A binder for this site on the 30S ribosomal protein S24e of Candidatus Pacearchaeota has to cover a few exposed hydrophobic side chains set among many charged ones. Two leucines in a loop and an isoleucine on a helix offer nonpolar surface, but the surrounding lysines, arginines and glutamates must either find partners or remain in water.

The target sequence was: MEIIEDKQNELLRRRELKIITDAGKNPSMEDAVRLIAEHFKADEENIVVKSIRGKFGRKTFLIVASIYTNKEDKEKTEIISKKKRDAVKKAAETTAAPKAEGEKKEETQ

The starting design, a 91-residue minibinder, was: GFSYMKYLSEEEKVDRIIYYVRRRIRRRGFRDAERYFRAIRKALRKFRRSPKMSAKEFIKELVENFIEVAEDKDEFDALDDLMQRMYEALQ

This is the structural model for those sequences.
Amino acid sequence: MEIIEDKQNELLRRRELKIITDAGKNPSMEDAVRLIAEHFKADEENIVVKSIRGKFGRKTFLIVASIYTNKEDKEKTEIISKKKRDAVKKAAETTAAPKAEGEKKEETQ
Amino acid sequence: GFSYMKYLSEEEKVDRIIYYVRRRIRRRGFRDAERYFRAIRKALRKFRRSPKMSAKEFIKELVENFIEVAEDKDEFDALDDLMQRMYEALQ
Repeated sequence: MEIIEDKQNELLRRRELKIITDAGKNPSMEDAVRLIAEHFKADEENIVVKSIRGKFGRKTFLIVASIYTNKEDKEKTEIISKKKRDAVKKAAETTAAPKAEGEKKEETQ
Repeated sequence: GFSYMKYLSEEEKVDRIIYYVRRRIRRRGFRDAERYFRAIRKALRKFRRSPKMSAKEFIKELVENFIEVAEDKDEFDALDDLMQRMYEALQ
């Protein structure tokens, strides 16, 4: 494991990490959380993995993650990301024709 | 840089924080700008009522108010980055 960035964000009460791991295969989100929890001696519930990106021609992966001081601070901040994702999804549905066939047409009659 | 801010009075520090935050909001063309401006005014009212509140505590209050109103992660992140830099300069 190589630590590329380890920054304390005191205002959001989180530790911001960029790490490189040589896993030999694409780690899952759960694998990344466990790896970070073990290495930094942190609770898995306080960890958010934002991305896992492979590098072409290499068996290394860049993991971008945050470790919050507590679950409450994690949830307060991460809800902003959820609101953004929900807004983008809703805008895409409004701009592109609604995806009506996504519903089961076996609804009640 | 923001290193000059440590030499200012607490009230002057707060005035500069507000200036830089409002400028970032305007220059980046935030969709929800007025929402953030209201959050700034709320924090400023609390600062004015609170004779013991430092500029560092003002930034903490401002961040909490922004968390309450933010609905766009990119806008919030841009403000967080700016506030973090000013907070560090006030050491």

All structures and outcomes described here were computed, and none was measured in a laboratory. The binder faced the target with helices 4 and 5 and the loop between them. Each variant was made from the working design, the best one up to that point. Residues belong to the binder unless assigned to the target.

The first variant was K60L+K73A+D80I+Y87K. K60 had grazed target L11, K73 had rested on target S81 near K50, D80 had hydrogen-bonded to target N9, and Y87 had covered target E10 and L11. The prediction was a less potent binder. No reliable pose emerged, so the loss could not be traced to any one contact.

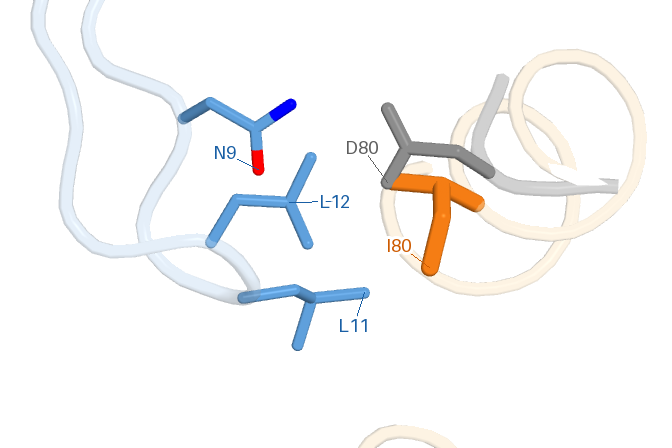
D80I is shown with target N9, L11 and L12, the old side chain in gray, the new in orange and the target residues in blue. Each close-up shows one of several predicted models, with close polar atoms joined by dashes; the discussion ignores those that don't recur across predictions.

D74E lengthened a helix 5 acid that had formed a salt bridge with target K84. This binder was expected to bind less avidly than the working design. It could not be placed with confidence, but since the charge was conserved, side-chain length may have mattered.

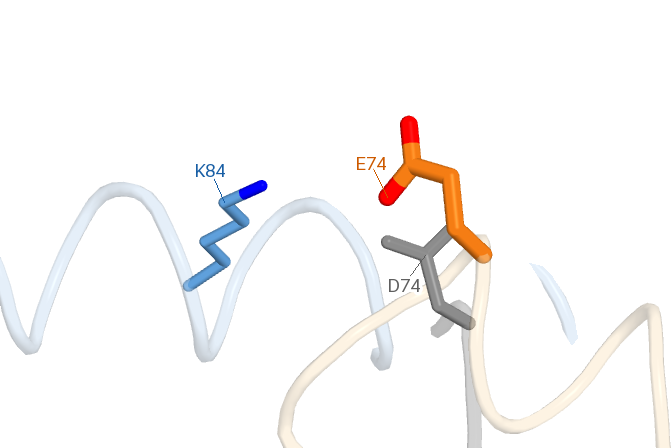
D74E is shown with target K84.

E64Q neutralized a helix 4 glutamate that had paired with target R13 and K76. The modelled binder now bound more readily, and it became the working design. Q64 lay against target R13 and hydrogen-bonded to the backbone of target L11, while E68 and E71 gained salt bridges to target K76 and K83, respectively. An amide can donate a hydrogen bond where a carboxylate cannot, which perhaps seated the helix more favorably.

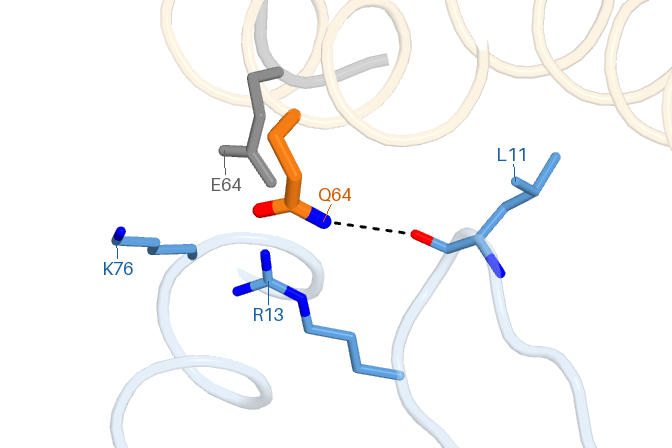
E64Q is shown with target L11, R13 and K76.

I67R placed a charge on helix 4 where isoleucine had leaned on target K76. In a word, the predicted result was worse. R67 bonded to target D73 and T77 but approached the positive target R13 and K76, and the binder shifted, losing the bonds gained with E64Q. In this pose, repulsion and lost contacts probably outweighed the new bonds.

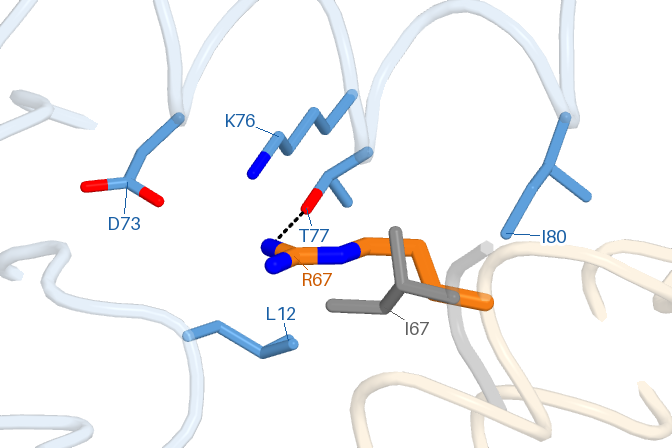
I67R is shown with target L12, D73, K76, T77 and I80.

In E68Y+D72P+Q84H+Y87L, the edits replaced a salt bridge to target K76, a faint contact with target I80, a hydrogen bond to target N9 and the ring over target E10 and L11, in that order. Computed potency fell far below that of the working design. Without a dependable pose, the effects of the individual edits remained unresolved.

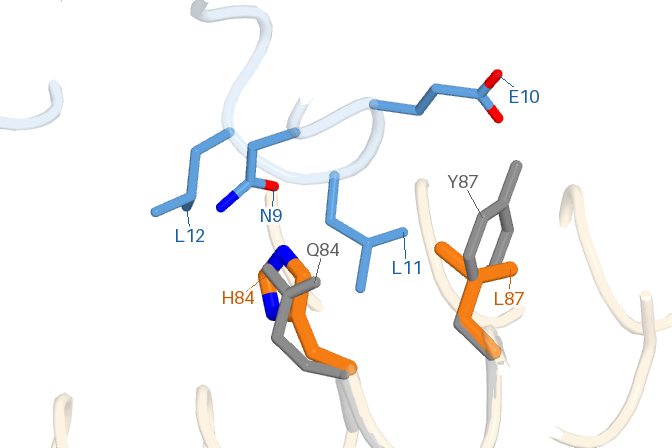
Q84H and Y87L are laid onto the earlier design's pose, with target N9, E10, L11 and L12.

K60F substituted an aromatic ring for a helix 4 lysine lying against target L11. The variant was expected to bind far less avidly. F60 still met that leucine, but the binder moved, and the Q64 backbone bond and the E68 and E71 salt bridges disappeared. The rigid ring may have fitted poorly where a flexible chain had sufficed.

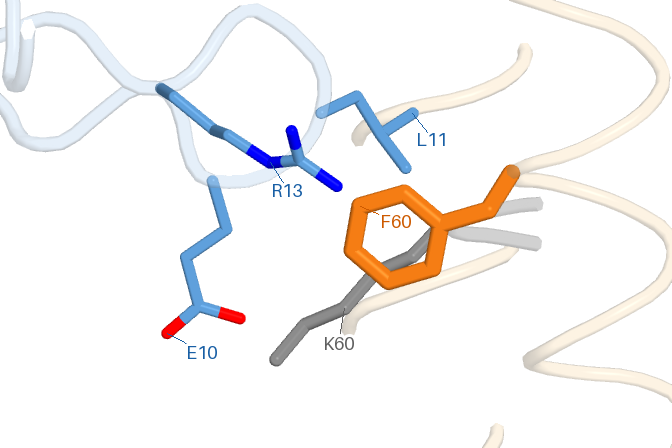
K60F is shown with target E10, L11 and R13.

E88R reversed a helix 5 charge that had been paired with target K7. As modelled, the binder then bound less readily. R88 found no lasting partner, and the bonds gained with E64Q were again lost, suggesting that the salt bridge had helped hold this particular arrangement.

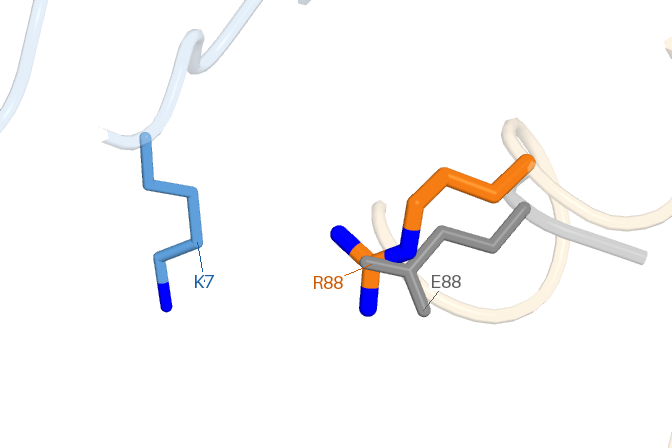
E88R is shown with target K7.

The next variant was E68A+D72I+D80E+Q84F. E68 had paired with target K76, D72 had brushed target I80, D80 had touched target L12, and Q84 had hydrogen-bonded to target N9. The computed verdict was worse. A68 and I72 made no stable contact, E80 bonded to target N9, and F84 lay across target K7, N9 and L11. The added packing apparently did not repay the lost polar contacts, including the E71 salt bridge, although no single edit could be blamed.

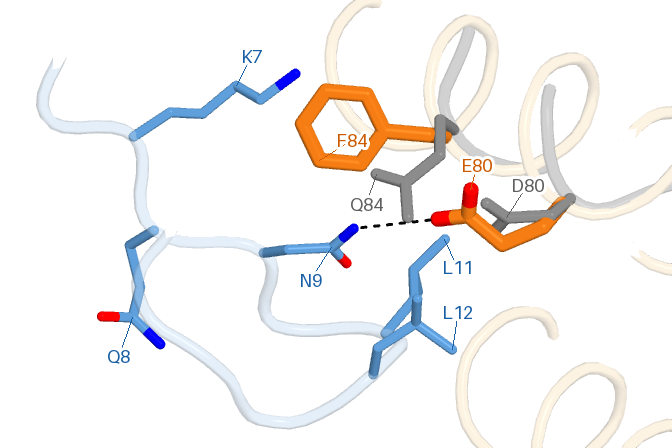
Q84F and D80E are shown with target K7, Q8, N9, L11 and L12.

I59T+V63L+I67E+Y87N altered I59, V63 and Y87 around target L11, together with I67 beside target K76. These edits were predicted to leave the binder far less potent. No pose was trustworthy, though a thinner hydrophobic cover for the leucine was a plausible cause.

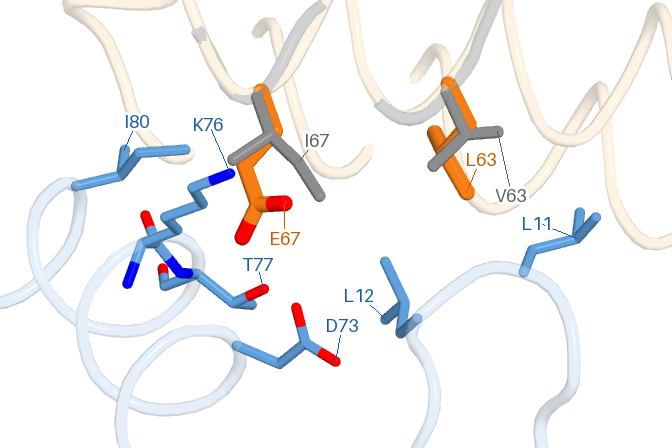
I67E and V63L are laid onto the earlier design's pose, with target L11, L12, D73, K76, T77 and I80.

A70V enlarged the loop alanine that sat against target I80. The expectation was less avid binding than with the working design. Valine touched the same residue and nothing else changed, so the contacts did not explain the result.

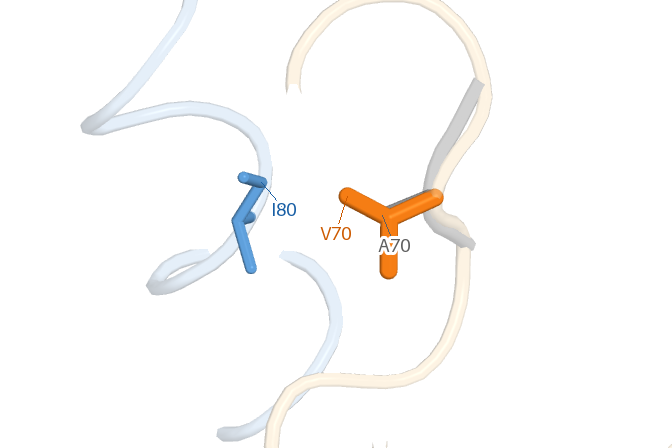
A70V is shown with target I80, the old binder laid onto the new pose.

Y87N, now alone, replaced the helix 5 tyrosine that had covered target E10 and L11 and hydrogen-bonded to the former. The binder was predicted to bind far less readily, and it had no well-defined pose. Asparagine can form hydrogen bonds but lacks the reach and broad face of tyrosine, which the target loop probably required.

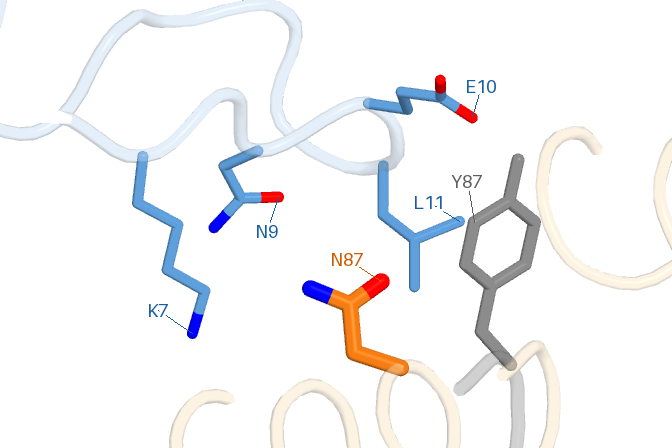
Y87N is laid onto the earlier design's pose, with target K7, N9, E10 and L11.

I67R+K73P+M83L+E88R involved both interface helices. I67 had touched target K76, K73 had lain on target I80 and S81, M83 had skimmed target L11, and E88 had paired with target K7. The prediction, in short, was far better, and all four edits joined E64Q in the working design. In a shifted pose, R67 hydrogen-bonded to target T77 without crowding positive charges, and P73 fitted against target I80, S81 and K84, while L83 and R88 made only marginal contact. The bonds gained with E64Q gave way to salt bridges from D72 to target K84 and from D77 to target K50, and a hydrogen bond from D80 to target N9. Since I67R and E88R had each been unfavorable alone, their effects evidently depended on context. Proline, well suited to the start of a helix, may have encouraged the new pose, but no variant isolated it.

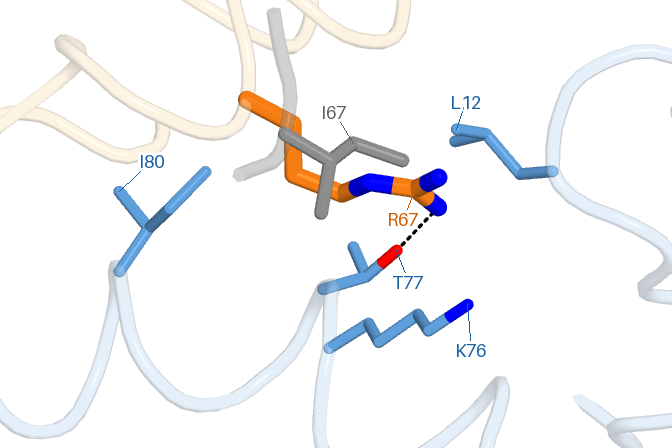
I67R is shown with target L12, K76, T77 and I80.

E68A trimmed a helix 4 glutamate that by now only grazed target K83. This binder was expected to bind about as avidly as the working design, and the edit was not kept. Alanine made the same faint contact, and with the earlier salt bridge already gone, there was presumably little to lose.

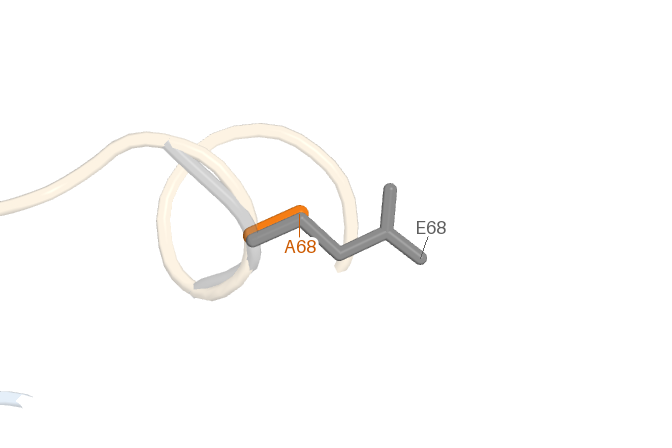
E68A is shown, with no target residue close enough to be drawn.

D80E extended a helix 5 aspartate that had bonded to target N9 and touched target L12, close to target E16. In the model, the binder now bound far less readily. E80 kept the hydrogen bond and the packing, but D77 lost its salt bridge to target K50 and Q84 no longer rested on target N9. The extra methylene probably disturbed the fit of its neighbors.

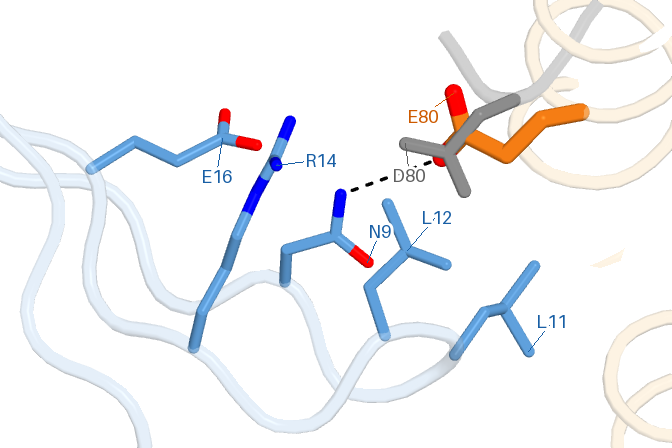
D80E is shown with target N9, L11, L12, R14 and E16.

R16A removed a helix 2 arginine that had no persistent contact with the target. The predicted effect was neutral, and the working design stood. Alanine likewise found no partner, consistent with a position outside the interface.

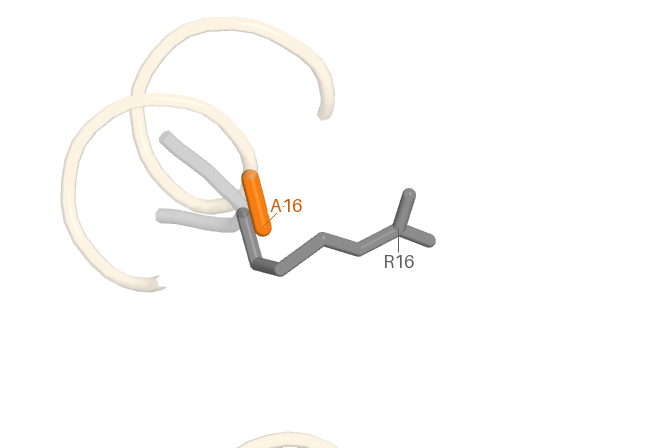
R16A is shown, with no target residue near enough to appear.

F76I+D77E+D80N+Q84L ran along helix 5. F76 had spanned target L12 and I80, D77 had paired with target R14 and K50, and D80 and Q84 had both bonded to target N9. The variant was computed to be far less potent. E77 kept its salt bridges but neared target E16, I76 no longer reached target L12, and both hydrogen bonds vanished, as did the D72 salt bridge. Any of these changes could have contributed.

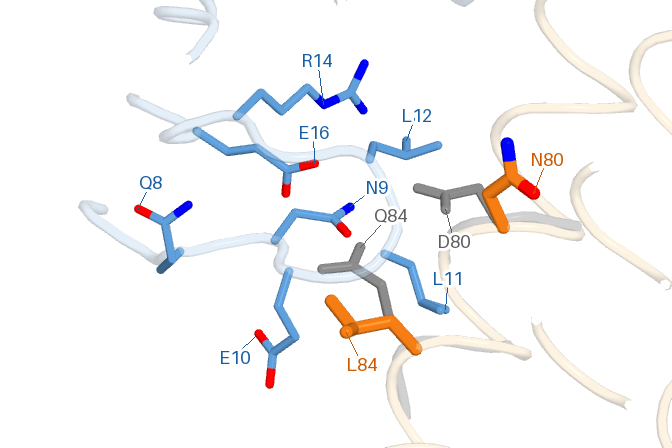
Q84L and D80N are shown with target Q8, N9, E10, L11, L12, R14 and E16.

The best design overall was therefore E64Q+I67R+K73P+M83L+E88R, which had a confidently modelled interface and was predicted to bind far better than the start.

Its sequence was: GFSYMKYLSEEEKVDRIIYYVRRRIRRRGFRDAERYFRAIRKALRKFRRSPKMSAKEFIKELVQNFREVAEDPDEFDALDDLLQRMYRALQ

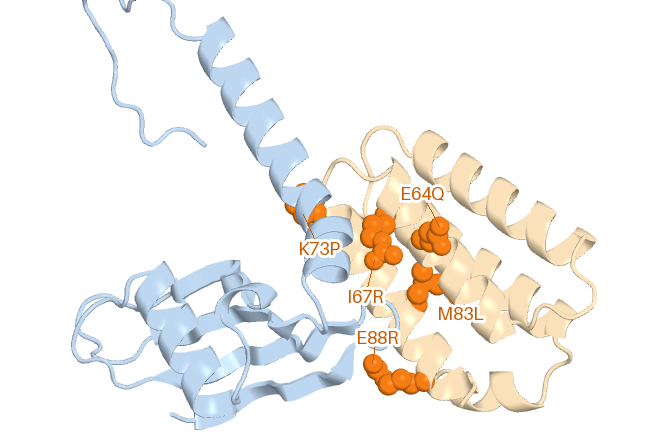
The whole final complex is shown with the target in pale blue, the binder in pale orange and the side chains that differ from the start as orange spheres.

Taken together, the predictions favored a binder that covered both hydrophobic patches, with I59, V63 and a large aromatic Y87 around target L11, compact A70 and P73 against target I80, and F76 reaching between target L12 and I80. Around these, they favored acids facing the target's basic residues: D72 to target K84, D77 to target R14 and K50, and D81 to target K7. A short D80 and the amide of Q84 bonded to target N9, and R67 to target T77. Single edits supported tyrosine at 87, aspartate at 80, alanine at 70 and glutamine at 64, while the other assignments rested on modelled contacts and combined edits. The predictions disfavored lengthening the aspartates at 74 or 80, placing phenylalanine at 60 or valine at 70, giving up the ring at 87, and introducing arginine at 67 or 88 without the accompanying edits.